# Nanobody variants against a Shewanella acetyltransferase

The starting design is a 122-residue nanobody that the model cannot place with confidence on its target, a GCN5-related N-acetyltransferase from Shewanella. All structures and outcomes here are computed predictions, plausible but untested by experiment.

Target: MDGLQLTSLELKAHSEADLPFLLQLYTSVRRDEFAAANWPESQLNLFLSEQFSAQYRYYCQHYSTDRFDIIYYQNQAVGRLFVDYWLDENQEIRIVDISLMPEYRGIGIASCLLEQLFIEAETLGLTVSIHVERNNPARALYERLGFKLKTQTDEVYLLMEWQAAS

Starting design: EVQLVESGGRLVRTGGSLRLSCAASGFIFSDGFMGWFRQAPGKEREVVAAISASGGRTWHADSVKGRFTISRDNAKNTVYLQMNSLKPEDTAVYYCAADAYDYDDRGFPRYWGQGTQVTVSS

In silico complex, binder last:
């Protein structure tokens, strides 16, 4: 049983001061993809830094960043939850990115934050959506939380949607 | 619609050369990472080479360093893998991959081509 303390979990809007942490987080997620290449650490870090910068620029150019939050647990930055509210014809909250540092996975942090987002979505009359890579292990978590397949976007990605019970 | 189409894979002799191409469409090519991965029978897919969005930085796996060269032509939306001094252990399906922006509001997904077979005979 996880020892998650809900009062120790907090979201704070990100700023440029958080970019070093966000890069660290990005690197922790992507590093294993390149382990077989045996690159020098400095070259791997330069590559991942460039890829992170491209992702971050895309996110900031394509989405509203008002709810691009850093996840804090016990006063330590442990992840990110980036969401964008689409109040036009879509009427949905789009999860742009959610990730946690490896040592903070599997203890209920993501579940707790997503359930809080569901309460907000229900209050606002919105759905919640996320693109998930087909073979992403987190897919099981999203299904358990009530996300359902909405469309198969392509051979790699699924669009999943959560809706409040009527 | 994002598409990556690999071409150029075929049977070659040990010591031979081969150039793979990957034509990309449906995203902003100049802002995306591109790379080549390969999967030999019974093995996990592994990175072979990667190139930055600008083309200014390239990375190659140790097993291919000095023999393979990744490059990109952003005007043609194409990434290349020049493969020299080929060895039997280079036999694999080669996949082009991109971390590209998606105009359809899907975020920053990773895309894969269908693969092209390279077979190196002794």
């Amino acid at each position: 049983m996880d020892g998650l303390q809900l009062t120790s979990l907090e979201l704070k809007a990100h700023s440029e001061a958080d970019l070093p942490f966000l890069l660290q987080l990005y690197t922790s997620v992507r590093r294993d993809e390149f382990a077989a290449a045996n690159w020098p650490e400095s070259q791997l870090n330069l590559f991942l830094s460039e890829q992170f910068s491209a992702q971050y620029r895309y996110y900031c150019q394509h989405y509203s960043t008002d709810r691009f939050d850093i996840i804090y647990y016990q006063n330590q930055a442990v992840g990110r939850l980036f969401v964008d509210y689409w109040l036009d014809e879509n009427q949905e909250i789009r999860i742009v990115d959610i990730s946690l540092m490896p040592e903070y996975r599997g203890i209920g942090i993501a579940s707790c934050l997503l359930e809080q987002l569901f309460i907000e979505a229900e209050t606002l009359g919105l759905t919640v959506s996320i693109h998930v890579e087909r073979n992403n292990p987190a897919r099981a978590l999203y299904e358990r939380l009530g996300f359902k397949l909405k469309t198969q976007t392509d051979e790699v990605y699924l669009l999943m949607e959560w809706q409040a019970a009527s | 619609e994002v598409q990556l189409v690999e071409s150029g894979g075929r049977l070659v002799r040990t010591g031979g050369s081969l150039r793979l191409s990957c034509a990309a469409s449906g995203f902003i090519f100049s802002d995306g990472f591109m790379g080549w991965f390969r999967q030999a029978p019974g093995k996990e897919r592994e990175v072979v080479a990667a190139i930055s969005a600008s083309g200014g930085r390239t990375w190659h796996a140790d097993s291919v360093k000095g023999r393979f060269t990744i490059s990109r032509d952003n005007a043609k939306n194409t990434v290349y893998l020049q493969m020299n001094s080929l060895k039997p252990e280079d036999t694999a399906v080669y996949y082009c991959a991109a971390d590209a922006y998606d105009y359809d509001d899907r975020g920053f997904p990773r895309y894969w081509g269908q693969g092209t077979q390279v077979t190196v005979s002794s």

Numbering is sequential along each chain, not an antibody scheme. Each round changes the current lead, the best binder so far.

## CDR3 and the target's strands

Round 1 makes the CDR3 change D105I, which is predicted to diminish binding. Neither version has a reliable pose, so contacts cannot explain the result. The starting design remains the current lead.

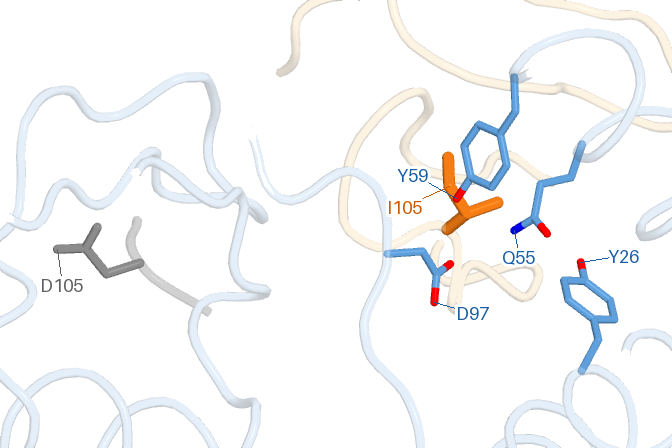
D105I near target Tyr26, Gln55, Tyr59 and Asp97, with the old binder overlaid on the new pose (old side chain gray, new orange, target residues blue). The close-ups each come from a single predicted structure, whose polar contacts are dashed; the text follows the consensus of the predictions, so the two can differ.

Round 2 combines D99I, Y101E and R106G in CDR3 and is inferior by the score. Placement stays uncertain, no single change can be blamed, and none is kept.

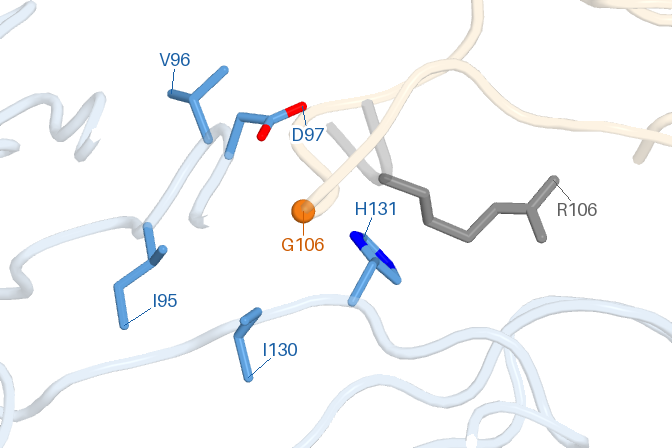
R106G near target Val96, Asp97 and His131, with the old binder overlaid on the new pose.

Round 3 combines D105I, R106S and P109E, which are predicted to boost binding. A defined pose appears. Binder Ile105 rests against target His131 and Thr153, Ser106 against target Trp86, and Glu109 against target Tyr157. The binder backbone hydrogen-bonds to target Arg94 at positions 105 and 106, and to target Tyr63 at 106. Since D105I alone ranks lower, the gain seems to need one or both of its companions. All three carry forward.

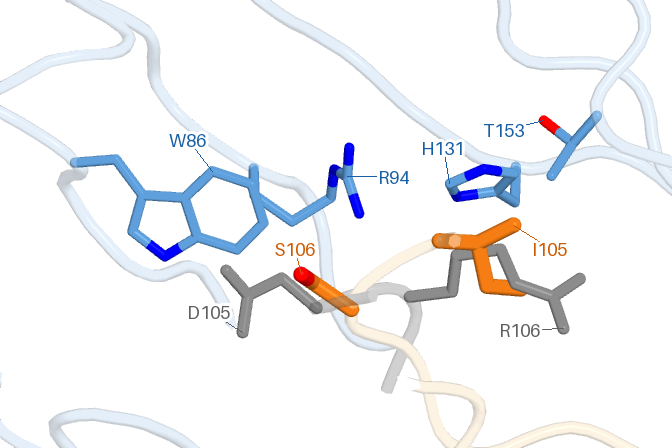
D105I and R106S with target Trp86, Arg94, His131 and Thr153, the old binder overlaid on the new pose.

Round 4 tries I105S, and the design is far less likely to bind, by the model. The pose becomes uncertain. Serine could still make the backbone bond to target Arg94, so the likelier loss is isoleucine's nonpolar bulk against target His131 and Thr153. Ile105 stays.

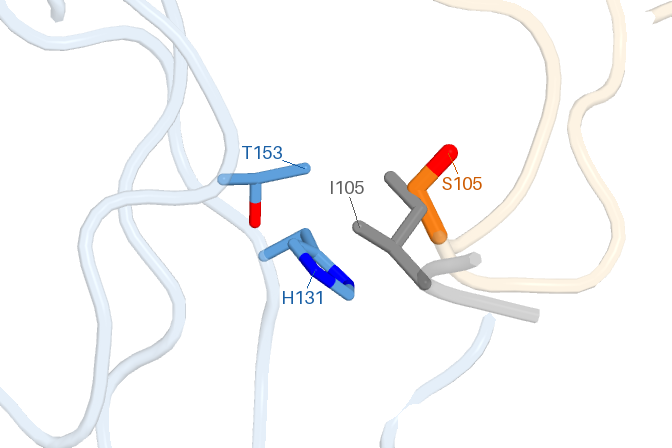
I105S beside target His131 and Thr153.

## The loops along the target's helices

In round 5, D31Y, D99V and Y101N together are far inferior by the score. In the current lead, binder Asp31 in CDR1 touches target Tyr58, Asp99 forms a salt bridge with target Arg30, and Tyr101 lies against target Tyr58, His62 and Tyr63. The variant has no dependable placement and is dropped. Removing the charge pair or the ring could each contribute.

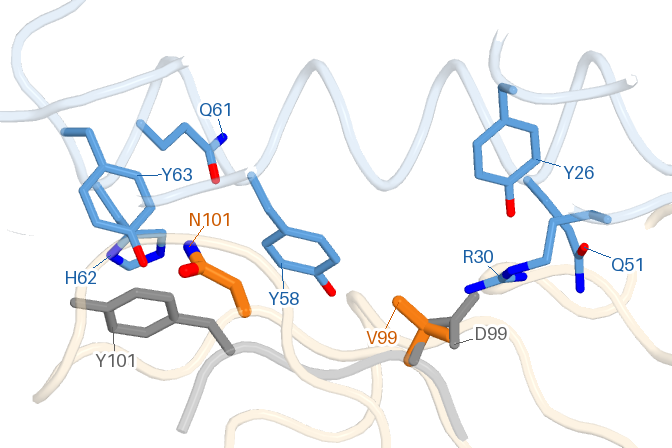
Y101N and D99V overlaid on the earlier pose, near target Arg30, Gln51, Tyr58, His62 and Tyr63.

Round 6 makes R57G in CDR2, which is predicted to diminish binding. Binder Arg57 lies along target Leu46 and pairs with target Glu50. Glycine offers neither the long chain nor the charge, which may be why the pose is no longer settled. Arginine is retained.

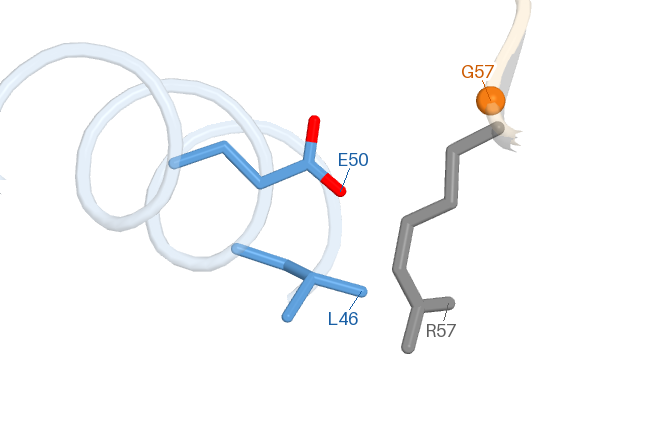
R57G beside target Leu46 and Glu50.

With S106V in round 7, the model finds binding much less likely. Binder Ser106 touches target Trp86 while its backbone bonds to target Tyr63 and Arg94, whereas the valine variant cannot be placed reliably. Branching so near the backbone may disturb the loop shape those bonds need. The current lead stands.

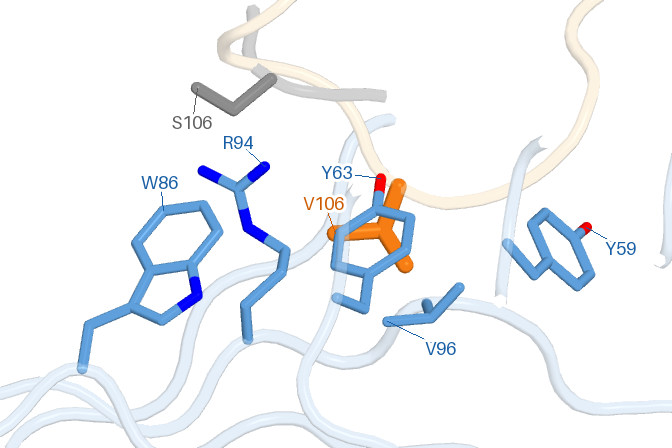
S106V overlaid on the earlier pose, near target Tyr63, Trp86 and Arg94.

Round 8 joins R57A, Y101D and F108H and is predicted to diminish binding sharply. The changes remove the partner of target Glu50, the ring beside target His62, and the phenylalanine that sits against target Gln55, Tyr58 and Tyr59. No clear pose remains, the individual effects cannot be separated, and the set is discarded.

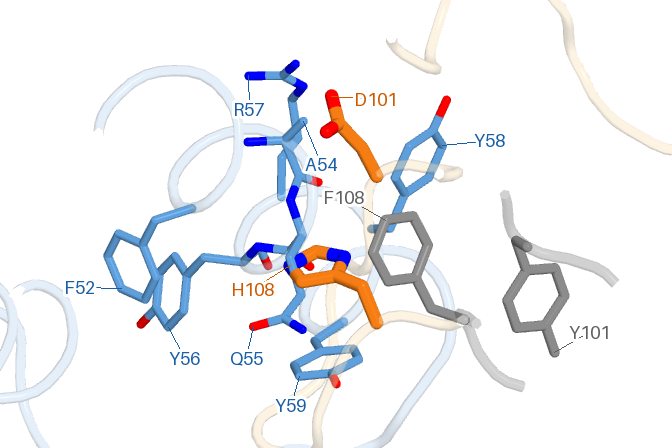
F108H and Y101D overlaid on the earlier pose, near target Ala54, Gln55, Tyr58 and Tyr59.

Round 9 tests D31E, which is inferior by the score. Binder Asp31 rests against target Tyr58, but glutamate only grazes it. The charge is the same, so the shorter side chain probably fits better, and it stays.

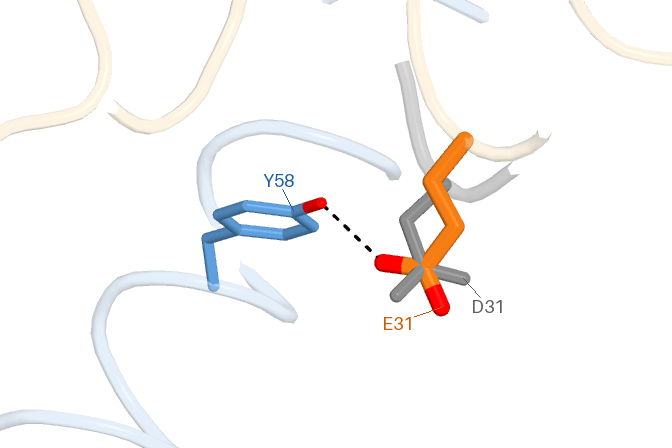
D31E beside target Tyr58.

## CDR3 around target Trp86 and Tyr157

Round 10 makes S106R, restoring the starting residue, and is predicted to boost binding. Arginine keeps the backbone bonds to target Tyr63 and Arg94 and the contact with target Trp86, and it reaches target Asn90 with a hydrogen bond. Elsewhere, binder Phe37 loses contact with target Glu33, and binder Asp102 moves away from the like charge of target Asp154. A flexible chain with a polar tip may suit this spot. Arg106 carries forward.

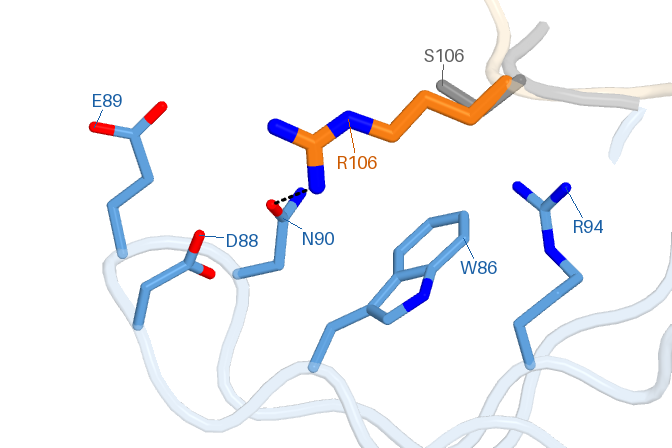
S106R with target Trp86, Asp88, Glu89, Asn90 and Arg94.

Round 11 tries E109F, which is far inferior by the score. Binder Glu109 lies against target His131 and Tyr157, and with phenylalanine the placement becomes doubtful. A rigid ring may be too bulky here, so glutamate remains.

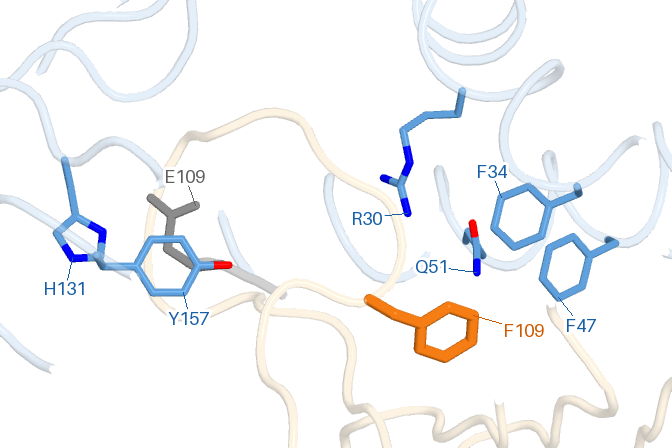
E109F overlaid on the earlier pose, near target Arg30, Phe34, His131 and Tyr157.

Round 12 introduces G107L, making the design far more likely to bind, by the model. Glycine only brushes target Tyr63 and Arg94, while leucine settles against target Tyr157, plausibly covering nonpolar surface that glycine leaves open. The wider interface shifts too. Binder Phe33 trades target Phe47 for Glu50 and Ala54, binder Trp59 trades target Glu50 for Gln43, and binder Glu46 leaves target Ala36. This variant becomes the current lead.

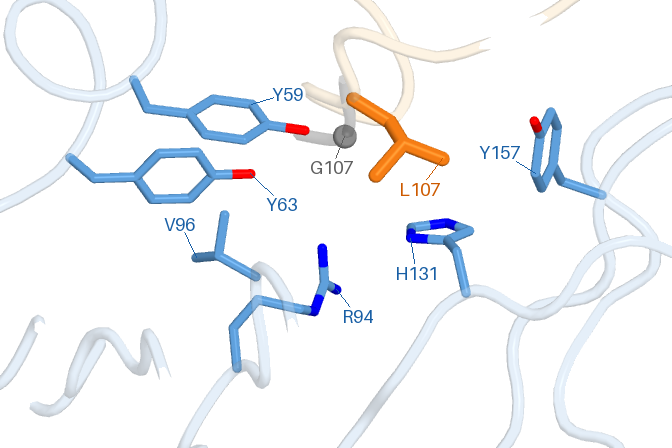
G107L among target Tyr63, Arg94, Val96, His131 and Tyr157.

In round 13, D99K, R106F and L107W are predicted to diminish binding greatly. In the current lead, binder Asp99 bonds to target Arg30 and Gln51, Arg106 now bonds to the backbone of target His62, and Leu107 meets target Tyr157. The variant lacks a trustworthy pose. Lysine may repel target Arg30, and the new rings may crowd the loop, but neither effect is isolated. None is kept.

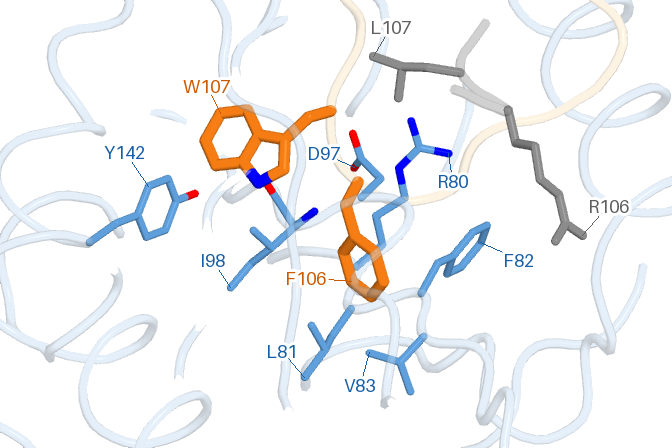
R106F and L107W overlaid on the earlier pose, near target Arg80, Phe82, Asp97 and Tyr142.

## CDR3 against the target's aromatic residues

Round 14 makes F108D, and by the model binding is far less likely. Binder Phe108 nests against target Ala54, Gln55, Tyr58 and Tyr59, with backbone bonds to Gln55 and Tyr59. Aspartate would put a small charged group on this largely aromatic patch, a likely reason the pose loses definition. Phe108 stays.

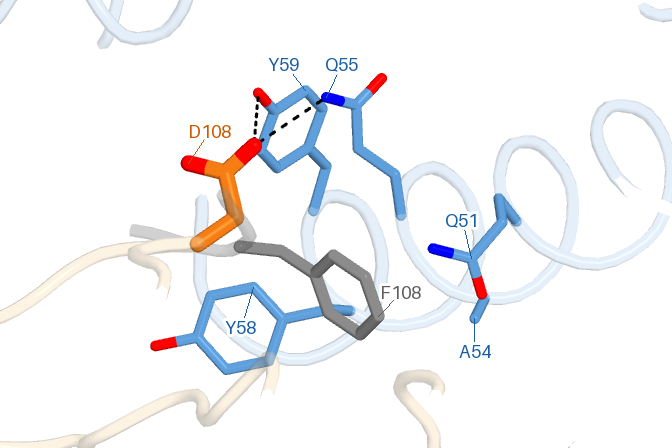
F108D with target Ala54, Gln55, Tyr58 and Tyr59.

Round 15 tests Y101E alone, which is far inferior by the score. The binder's tyrosine spans target Tyr58, Tyr59 and His62, while glutamate reaches only Tyr58. Binder Asp31 also loses its hold on target Tyr58. New contacts elsewhere, including binder Leu107 with target His131, apparently cannot replace the ring's broad coverage. The change is dropped.

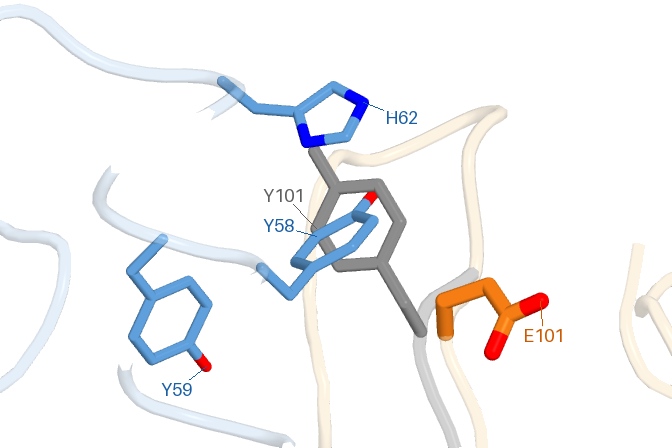
Y101E beside target Tyr58, Tyr59 and His62.

Round 16 tries I105Y and is predicted to diminish binding steeply. Binder Ile105 now touches target His131, Thr153 and Tyr157. Tyrosine keeps only Thr153, adding a hydrogen bond to its backbone. Binder Asp99 loses its bonds to target Arg30 and Gln51, though binder Arg110 picks up the latter. The larger ring may displace the loop, so isoleucine is retained.

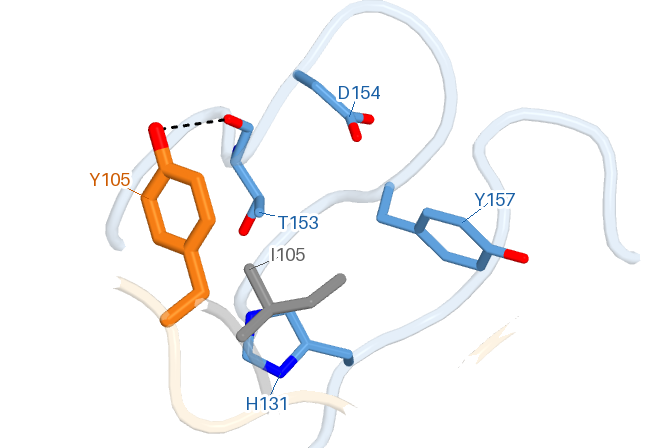
I105Y with target His131, Thr153, Asp154 and Tyr157.

Round 17 makes E109L, leaving the design less likely to bind, by the model. Leucine keeps the contact with target Tyr157 and removes a like charge near target Asp97, so local contacts do not explain the result. The cost may lie farther off, where binder Arg57 loses its salt bridge to target Glu50 and pairs with binder Asp31, and binder Phe33 switches partners. Glu109 stays.

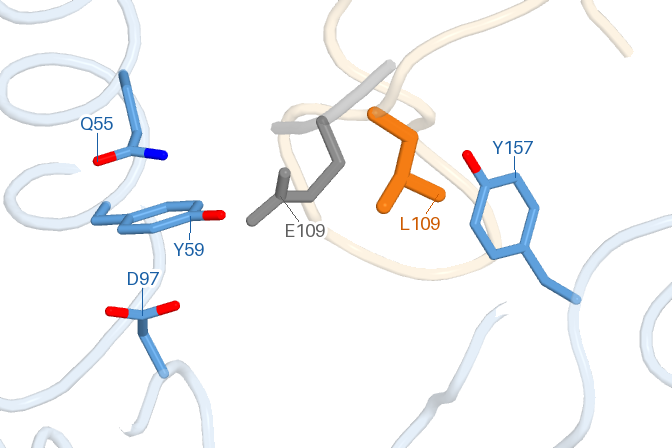
E109L with target Gln55, Tyr59, Asp97 and Tyr157.

## The whole interface

The best design is the one from round 12. It differs from the start by D105I, G107L and P109E, is far superior by the score, and has a confidently predicted interface.

Final design: EVQLVESGGRLVRTGGSLRLSCAASGFIFSDGFMGWFRQAPGKEREVVAAISASGGRTWHADSVKGRFTISRDNAKNTVYLQMNSLKPEDTAVYYCAADAYDYDIRLFERYWGQGTQVTVSS

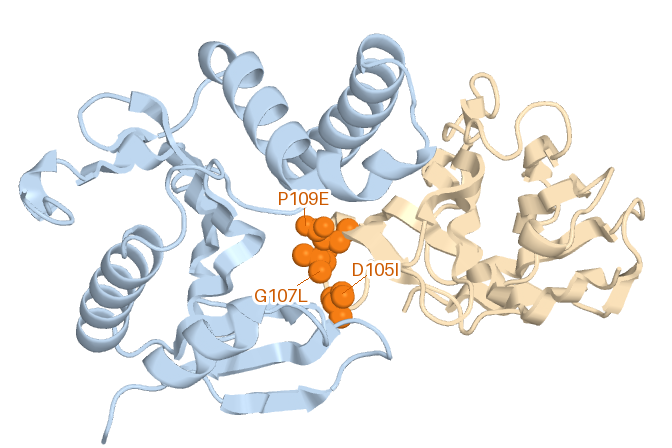
The final complex, with the target pale blue, the binder pale orange and the side chains that differ from the start as orange spheres.

The predictions favor a CDR3 that spans two target patches. Against the helix bearing target Tyr58, Tyr59 and His62, they favor aromatic rings at binder positions 101 and 108. Around target His131 and Tyr157, they favor medium-sized aliphatic side chains, Ile105 and Leu107, although Ile105 does not help the starting design on its own. Binder position 106 does best with arginine, ahead of serine, and 109 with glutamate, despite the nearby target Asp97.

Polar contacts support this core in the model: binder Asp99 with target Arg30, binder Arg57 with target Glu50, and the short binder Asp31 with target Tyr58. Binder Phe33, Val47 and Trp59 add packing but are never varied.

The predictions argue against acids at binder positions 101 and 108, serine or tyrosine at 105, valine at 106, hydrophobic replacements for Glu109, a longer acid at 31, and removing the side chain at 57. Keeping Asp99 also looks prudent, though it is only ever changed alongside other residues.